Interviewer: The target is a DUF2283 domain-containing protein from the TACK group: MGLKTLLELLKGLIYSLERRCGIKLPREVTEVYLDEDHDLLFIRFSEPVRQEVGEPLPTRTPVTLFTEEGSGKITALEIIGISDLLEELFEEKLSRRL

The starting antibody Fv is: VH: QVQLVESGGGVVQPGRSLRLSCAASGFTFSSNQMHWVRQAPGKGLEWVAVIFVNEDFKYSVDSVKGRFTISRDNSKNTLFLQMNSLRAEDTAVYYCAKEGYDPLEDEIDMVWGQGTTVTVSS VL: QSVLTQPPSVSAAPGQKVTISCSGSSSIIGSGFISWYQQLPGTAPKLLIYDDEKRPSGIPDRFSGSKSGTSTTLGITGLQTGDEADYYCGTWVYSEKQIVFGGGTKLTVL

Computed backbone of the complex, before any changes:
Amino acid sequence: MGLKTLLELLKGLIYSLERRCGIKLPREVTEVYLDEDHDLLFIRFSEPVRQEVGEPLPTRTPVTLFTEEGSGKITALEIIGISDLLEELFEEKLSRRL
Amino acid sequence: QVQLVESGGGVVQPGRSLRLSCAASGFTFSSNQMHWVRQAPGKGLEWVAVIFVNEDFKYSVDSVKGRFTISRDNSKNTLFLQMNSLRAEDTAVYYCAKEGYDPLEDEIDMVWGQGTTVTVSS
Amino acid sequence: QSVLTQPPSVSAAPGQKVTISCSGSSSIIGSGFISWYQQLPGTAPKLLIYDDEKRPSGIPDRFSGSKSGTSTTLGITGLQTGDEADYYCGTWVYSEKQIVFGGGTKLTVL
């Protein structure tokens, strides 16, 4: 799998979260970290210059949105159960096709 | 085809309660966030409330907080709006709306019902 | 306070072009996705534009959307008498946990 294909899949995930949660997410991703053992995906949009504050997004799977205190700039996402989130976001549409 | 049918509207006195229902068909109800939007006679659209796929996440416009409660019964494909302590300014047509997203086509699907009328008058 | 401002009315002749503006603060327009809705007389609203500029399936390309700074615009070309309706902009304001609509614009086709 090439880097471009990975970035396209990540873009699709971000767009689906935007729609499901009603929030505009940054288009630039600076870092992606996958912990396969814990099914955790961490996405960095920008480095905070102040403390980050986390809040849950309205998904069934635990997704935490990080914003920089003061500015409110969105800096990161943390997804606990990325396999579950992918099923949550995409499974219904795939079911219709079957 | 997607269909949303509101019911439960009527004429009531201030301070009374009504419960609106929205029967849904033609889509996977439990996988869609649902909204109530109202429109007073001769006026524009006003969003009232949303309930997400995770039902712990529900929000409403400040003017109805503490009085209106949005809920859903996924086993019956039905959205509800419990309206307590009704006021004259709550008089409106109430629309049920679903917001869907097709990730394969990258397309928003937003469908509205035809509305049910609530009239609050003395 | 989050307010989206639209002109109360616009008009143009059949076949012509019209634009409808929707203005707000940079925190609303810049951080949200703007949708446009058409409400024909006596009917429920219908989605015309989402994500500032995208059309749902079934919406003809003579409807367009754009966003610049603190303003967003619905464009309609090749006006038809059937386009006579009320038009609303709207967006989810994440910080307020609510949808905000503009006041609506009545389009008259003369």

All structures and binding effects here are computed predictions, with nothing measured.

With each chain numbered sequentially, H: and L: marking the antibody's heavy and light chains, and target residues unprefixed, the first mutant is H:Phe52 to Met, in CDR-H2. How does it fare?

Designer: It scores far below the starting design. The phenylalanine rests against Cys21 and Pro58, whereas the methionine mutant has no reliably predicted binding arrangement. Perhaps a flexible chain cannot replace the flat ring's support.

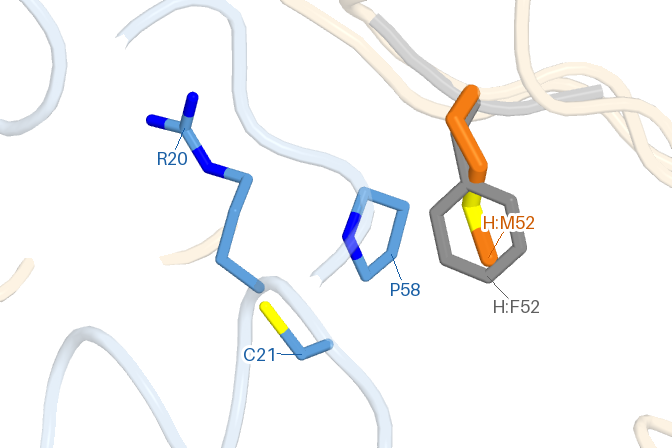
H:Phe52 to Met near Arg20, Cys21 and Pro58, with the old side chain gray, the new one orange and target residues blue. Here and below, any dashes link polar atoms that lie close in one sampled model; the text follows the consensus of the predictions, so the two can differ.

Interviewer: What about H:Asp102 to Tyr in CDR-H3, with L:Phe33 to Gln in CDR-L1?

Designer: The predicted effect is negative. Tyrosine keeps the Lys93 contact and adds Glu92 and Arg96, but glutamine holds only Lys24, giving up the ring's contact with Glu18. Either mutation could be responsible.

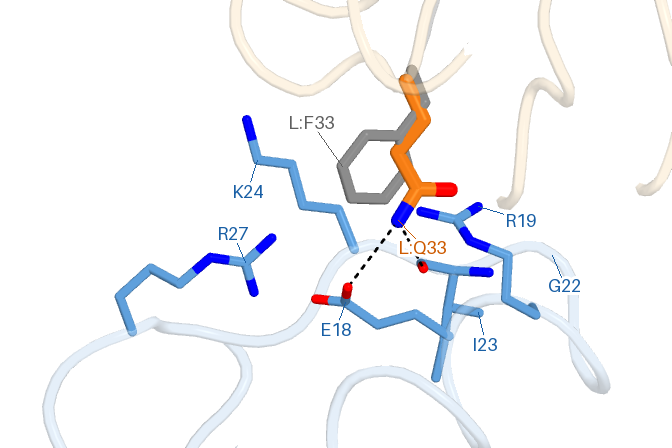
L:Phe33 to Gln, with Glu18, Arg19 and Lys24.

Interviewer: And L:Gly32 to Pro in CDR-L1, with L:Tyr94 to Trp in CDR-L3?

Designer: The score is about level, so the starting design stays. Proline lies more fully against Lys24. Tryptophan retains Ile23, Glu55 and Leu57, trades Leu65 for Pro58, and loses the hydrogen bond to Glu55, suggesting that bond is replaceable.

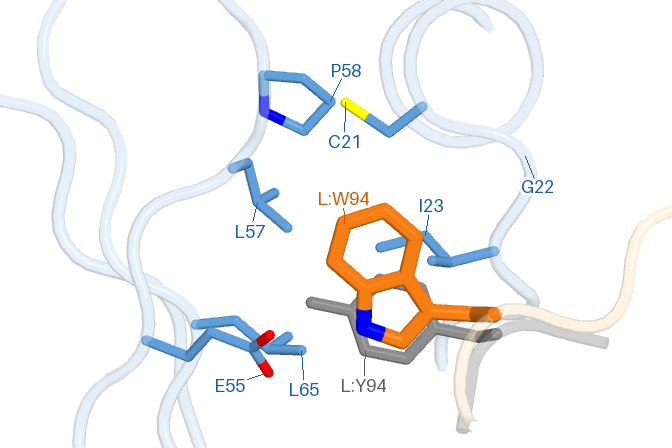
L:Tyr94 to Trp among Ile23, Glu55, Leu57, Pro58 and Leu65.

Interviewer: What follows from H:Gln33 to Asn in CDR-H1, with H:Asp106 to Phe in CDR-H3?

Designer: The modelled interface improves, making this mutant the running best. Glutamine only grazes Arg19 and Arg20, while the shorter asparagine hydrogen-bonds to Arg20's backbone. The aspartate brushes Tyr15, and its replacement finds no lasting contact. Elsewhere, L:Phe33 gains Arg19 and Ile23, and H:Ile108 leaves Arg19. The new bond is a plausible cause, but neither mutation is isolated.

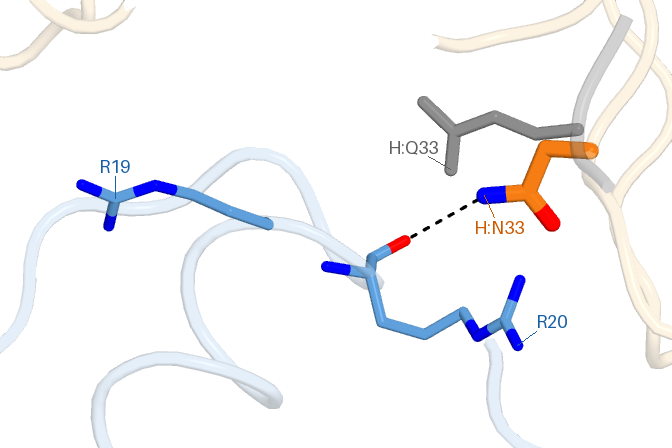
H:Gln33 to Asn beside Arg19 and Arg20.

Interviewer: On that background, what does H:Glu99 to Asp do in CDR-H3?

Designer: The predicted effect is roughly neutral, and it is not kept. Glutamate only skims Arg19 and Arg20, and the shorter aspartate has no consistent partner, so there is probably little to lose.

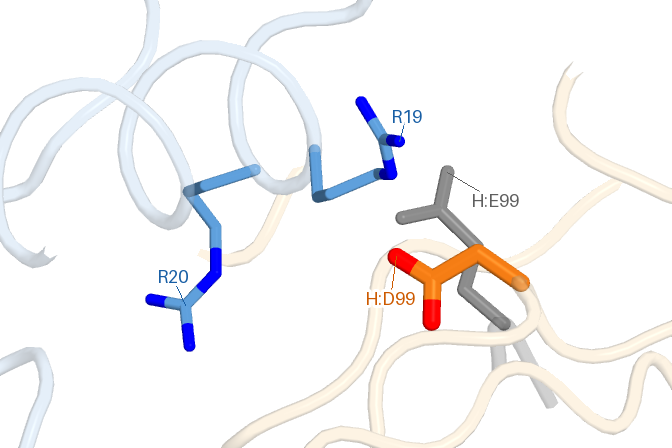
H:Glu99 to Asp, with Arg19 and Arg20.

Interviewer: How about H:Glu99 to Tyr, together with L:Trp92 to Arg in CDR-L3?

Designer: The calculation strongly disfavors it. Tryptophan lies against Gly22 and hydrogen-bonds to its backbone, but the mutant cannot be placed on the target with confidence. Arginine may suit this already basic region poorly, or tyrosine may crowd it.

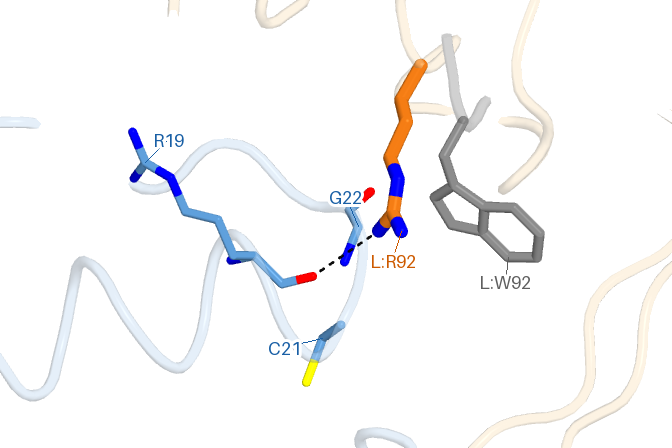
L:Trp92 to Arg near Arg19, Cys21 and Gly22.

Interviewer: And H:Glu105 to Leu in CDR-H3, with L:Phe33 to Tyr?

Designer: It scores about even with the running best, which stands. Neither residue at H:105 engages the target steadily. Tyrosine hydrogen-bonds to Glu18 and Arg27 but gives up phenylalanine's packing against Arg19, Ile23 and Lys24, so gains and losses may cancel.

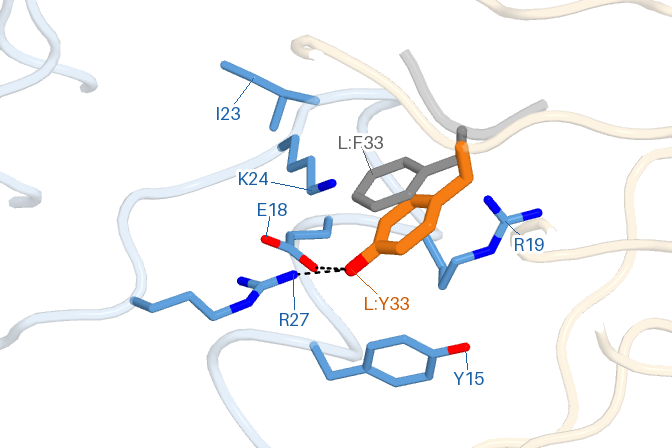
L:Phe33 to Tyr among Glu18, Arg19, Ile23, Lys24 and Arg27.

Interviewer: What happens with H:Asn33 to Glu?

Designer: It is far inferior by the score, and no dependable complex emerges. Asparagine's amide can donate a hydrogen bond to Arg20's backbone, while glutamate is longer, charged and unable to donate. Length alone seems an unlikely explanation, since the similarly sized glutamine is accommodated in the starting design.

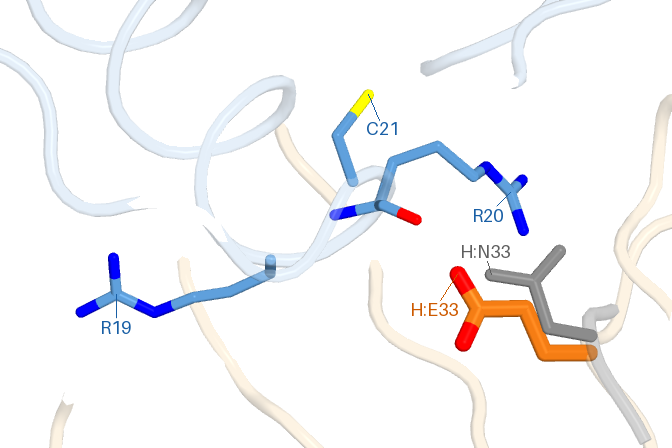
H:Asn33 to Glu, laid onto the earlier design's pose, with Arg19, Arg20 and Cys21.

Interviewer: What about H:Glu105 to Val, with L:Asp51 to Glu in CDR-L2?

Designer: The modelled interface deteriorates. H:105 still lacks a steady partner. At L:51, the longer acid keeps the salt bridge to Arg19 and packs against it, but loses aspartate's hydrogen bond to Tyr15. Reach may matter as well as charge, though valine could contribute.

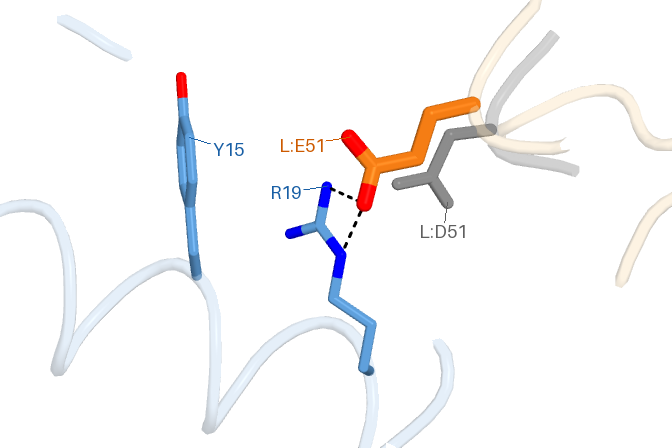
L:Asp51 to Glu beside Tyr15 and Arg19.

Interviewer: And L:Gly32 to Gln, with L:Tyr94 to Ala?

Designer: The predicted effect is strongly negative. Glutamine, like glycine, hardly reaches Lys24. Alanine abandons tyrosine's contacts with Ile23, Glu55, Leu57 and Leu65, merely brushing Gly22. Since the earlier tryptophan mutant holds level, lost bulk over this largely hydrophobic patch is the likely cause.

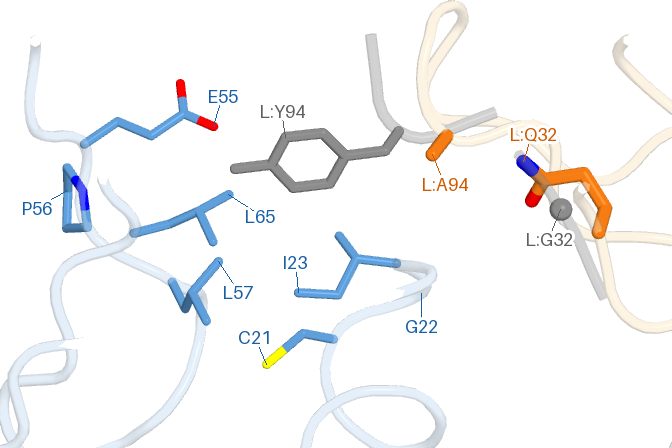
L:Tyr94 to Ala and L:Gly32 to Gln, with Gly22, Ile23, Glu55, Leu57 and Leu65.

Interviewer: How does H:Ile108 to Tyr fare, in CDR-H3?

Designer: It is superior by the score and becomes the running best. Isoleucine has no persistent contact at this stage, whereas tyrosine lies against Arg19 and makes a backbone hydrogen bond with Tyr15. Nearby, H:Tyr101 gains a hydrogen bond to Arg20, and H:Phe106 now engages Lys11 and Tyr15. Aromatic rings pair well with arginine, and this one may also settle the surrounding loop.

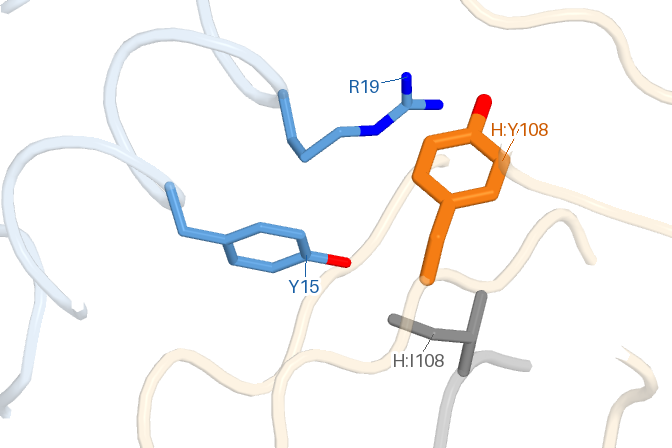
H:Ile108 to Tyr beside Tyr15 and Arg19.

Interviewer: What about H:Ser30 to Tyr in CDR-H1, with H:Asn54 to Trp in CDR-H2?

Designer: That mutant scores far below the running best. Tyrosine exchanges serine's backbone hydrogen bond with Arg60 for packing and a hydrogen bond at Glu91. Tryptophan still touches Thr59 and Arg60, but lacks asparagine's bond to the Thr59 backbone. Either lost bond, or the added bulk, could matter.

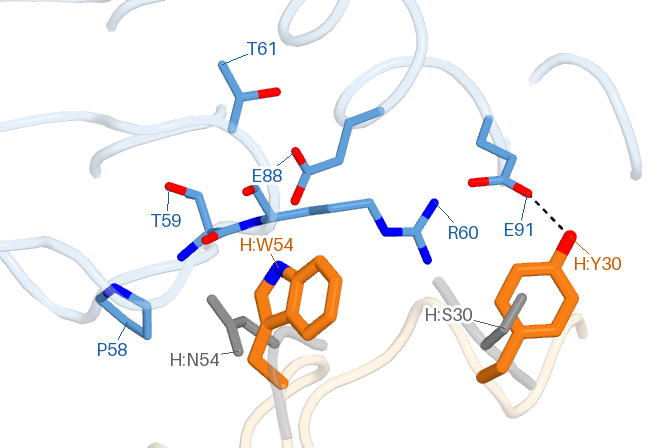
H:Asn54 to Trp and H:Ser30 to Tyr, with Thr59, Arg60 and Glu91.

Interviewer: And H:Asn54 to Ser, with H:Asp102 to Asn?

Designer: The pair is disfavored by the calculation. Serine also keeps the packing while losing the Thr59 backbone bond. Neutralizing H:102 removes the salt bridge that aspartate makes with Lys93 at this stage, leaving only a glancing contact. Both losses plausibly contribute.

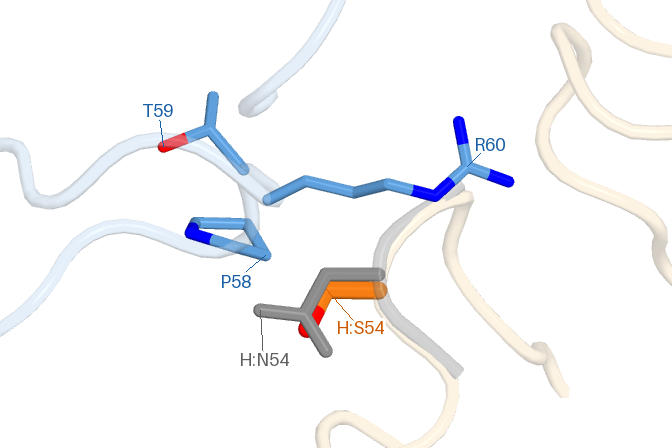
H:Asn54 to Ser near Pro58, Thr59 and Arg60.

Interviewer: What comes of H:Leu104 to Phe in CDR-H3, with L:Gly32 to Ser?

Designer: The predicted effect is positive, and both are carried forward. Phenylalanine keeps leucine's contacts with Phe90 and Lys93 and extends along that helix to Leu94 and Arg97. H:Glu105 gains a salt bridge to Arg97, and H:Pro103 meets Gly12. Serine only grazes Lys24, as glycine does, so the larger ring may explain the gain, though the pairing leaves that open.

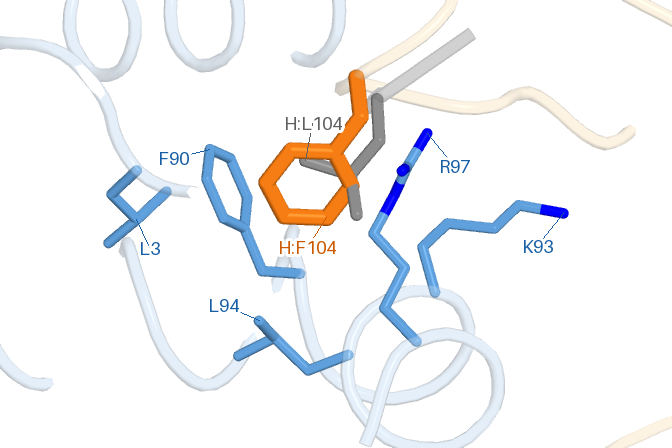
H:Leu104 to Phe among Phe90, Lys93, Leu94 and Arg97.

Interviewer: And H:Asn54 to Tyr alone?

Designer: It scores below the running best. The ring still contacts Thr59 and Arg60, but the Thr59 backbone bond disappears, as do H:Ser31's backbone bond with Arg20 and H:Val53's contact with Arg60. Small and large replacements alike lose the Thr59 bond, suggesting that asparagine's particular geometry matters.

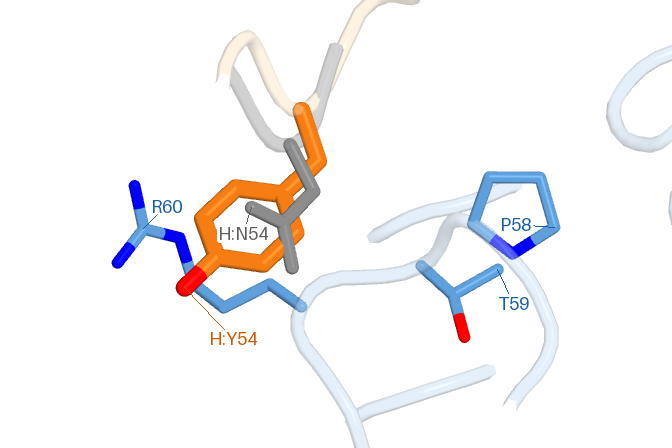
H:Asn54 to Tyr near Pro58, Thr59 and Arg60.

Interviewer: Which design is best overall?

Designer: The one combining H:Gln33 to Asn, H:Leu104 to Phe, H:Asp106 to Phe, H:Ile108 to Tyr and L:Gly32 to Ser. It scores far above the start, with a confidently predicted interface.

Its sequence is: VH: QVQLVESGGGVVQPGRSLRLSCAASGFTFSSNNMHWVRQAPGKGLEWVAVIFVNEDFKYSVDSVKGRFTISRDNSKNTLFLQMNSLRAEDTAVYYCAKEGYDPFEFEYDMVWGQGTTVTVSS VL: QSVLTQPPSVSAAPGQKVTISCSGSSSIIGSSFISWYQQLPGTAPKLLIYDDEKRPSGIPDRFSGSKSGTSTTLGITGLQTGDEADYYCGTWVYSEKQIVFGGGTKLTVL

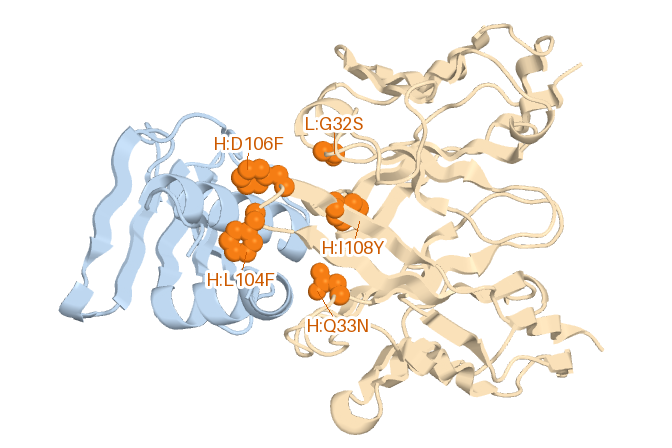
The final complex, with the target pale blue, the binder pale orange and side chains that differ from the start as orange spheres.

Interviewer: So what does this target want from a binder?

Designer: The predictions favor aromatic side chains over its loops and strands: H:Phe52 and H:Phe57 around Pro58, L:Trp92 on Gly22, and a large ring at L:94 across Ile23 and Leu57. Along the helices, they favor an aromatic CDR-H3, with H:Tyr101 and H:Tyr108 at Arg19, H:Phe106 at Lys11 and Tyr15, and H:Phe104 reaching from Phe90 to Arg97.

They also favor short, well-placed polar groups: H:Asn33 and H:Asn54 for the backbones of Arg20 and Thr59, L:Asp51 for Tyr15 and Arg19, and possibly H:Asp102 beside Lys93. They argue against methionine at H:52, glutamate at H:33, and trading the H:54 amide for bulk. Less certainly, because those mutations come in pairs, they disfavor stripping the rings from L:92 or L:94 and lengthening the acid at L:51.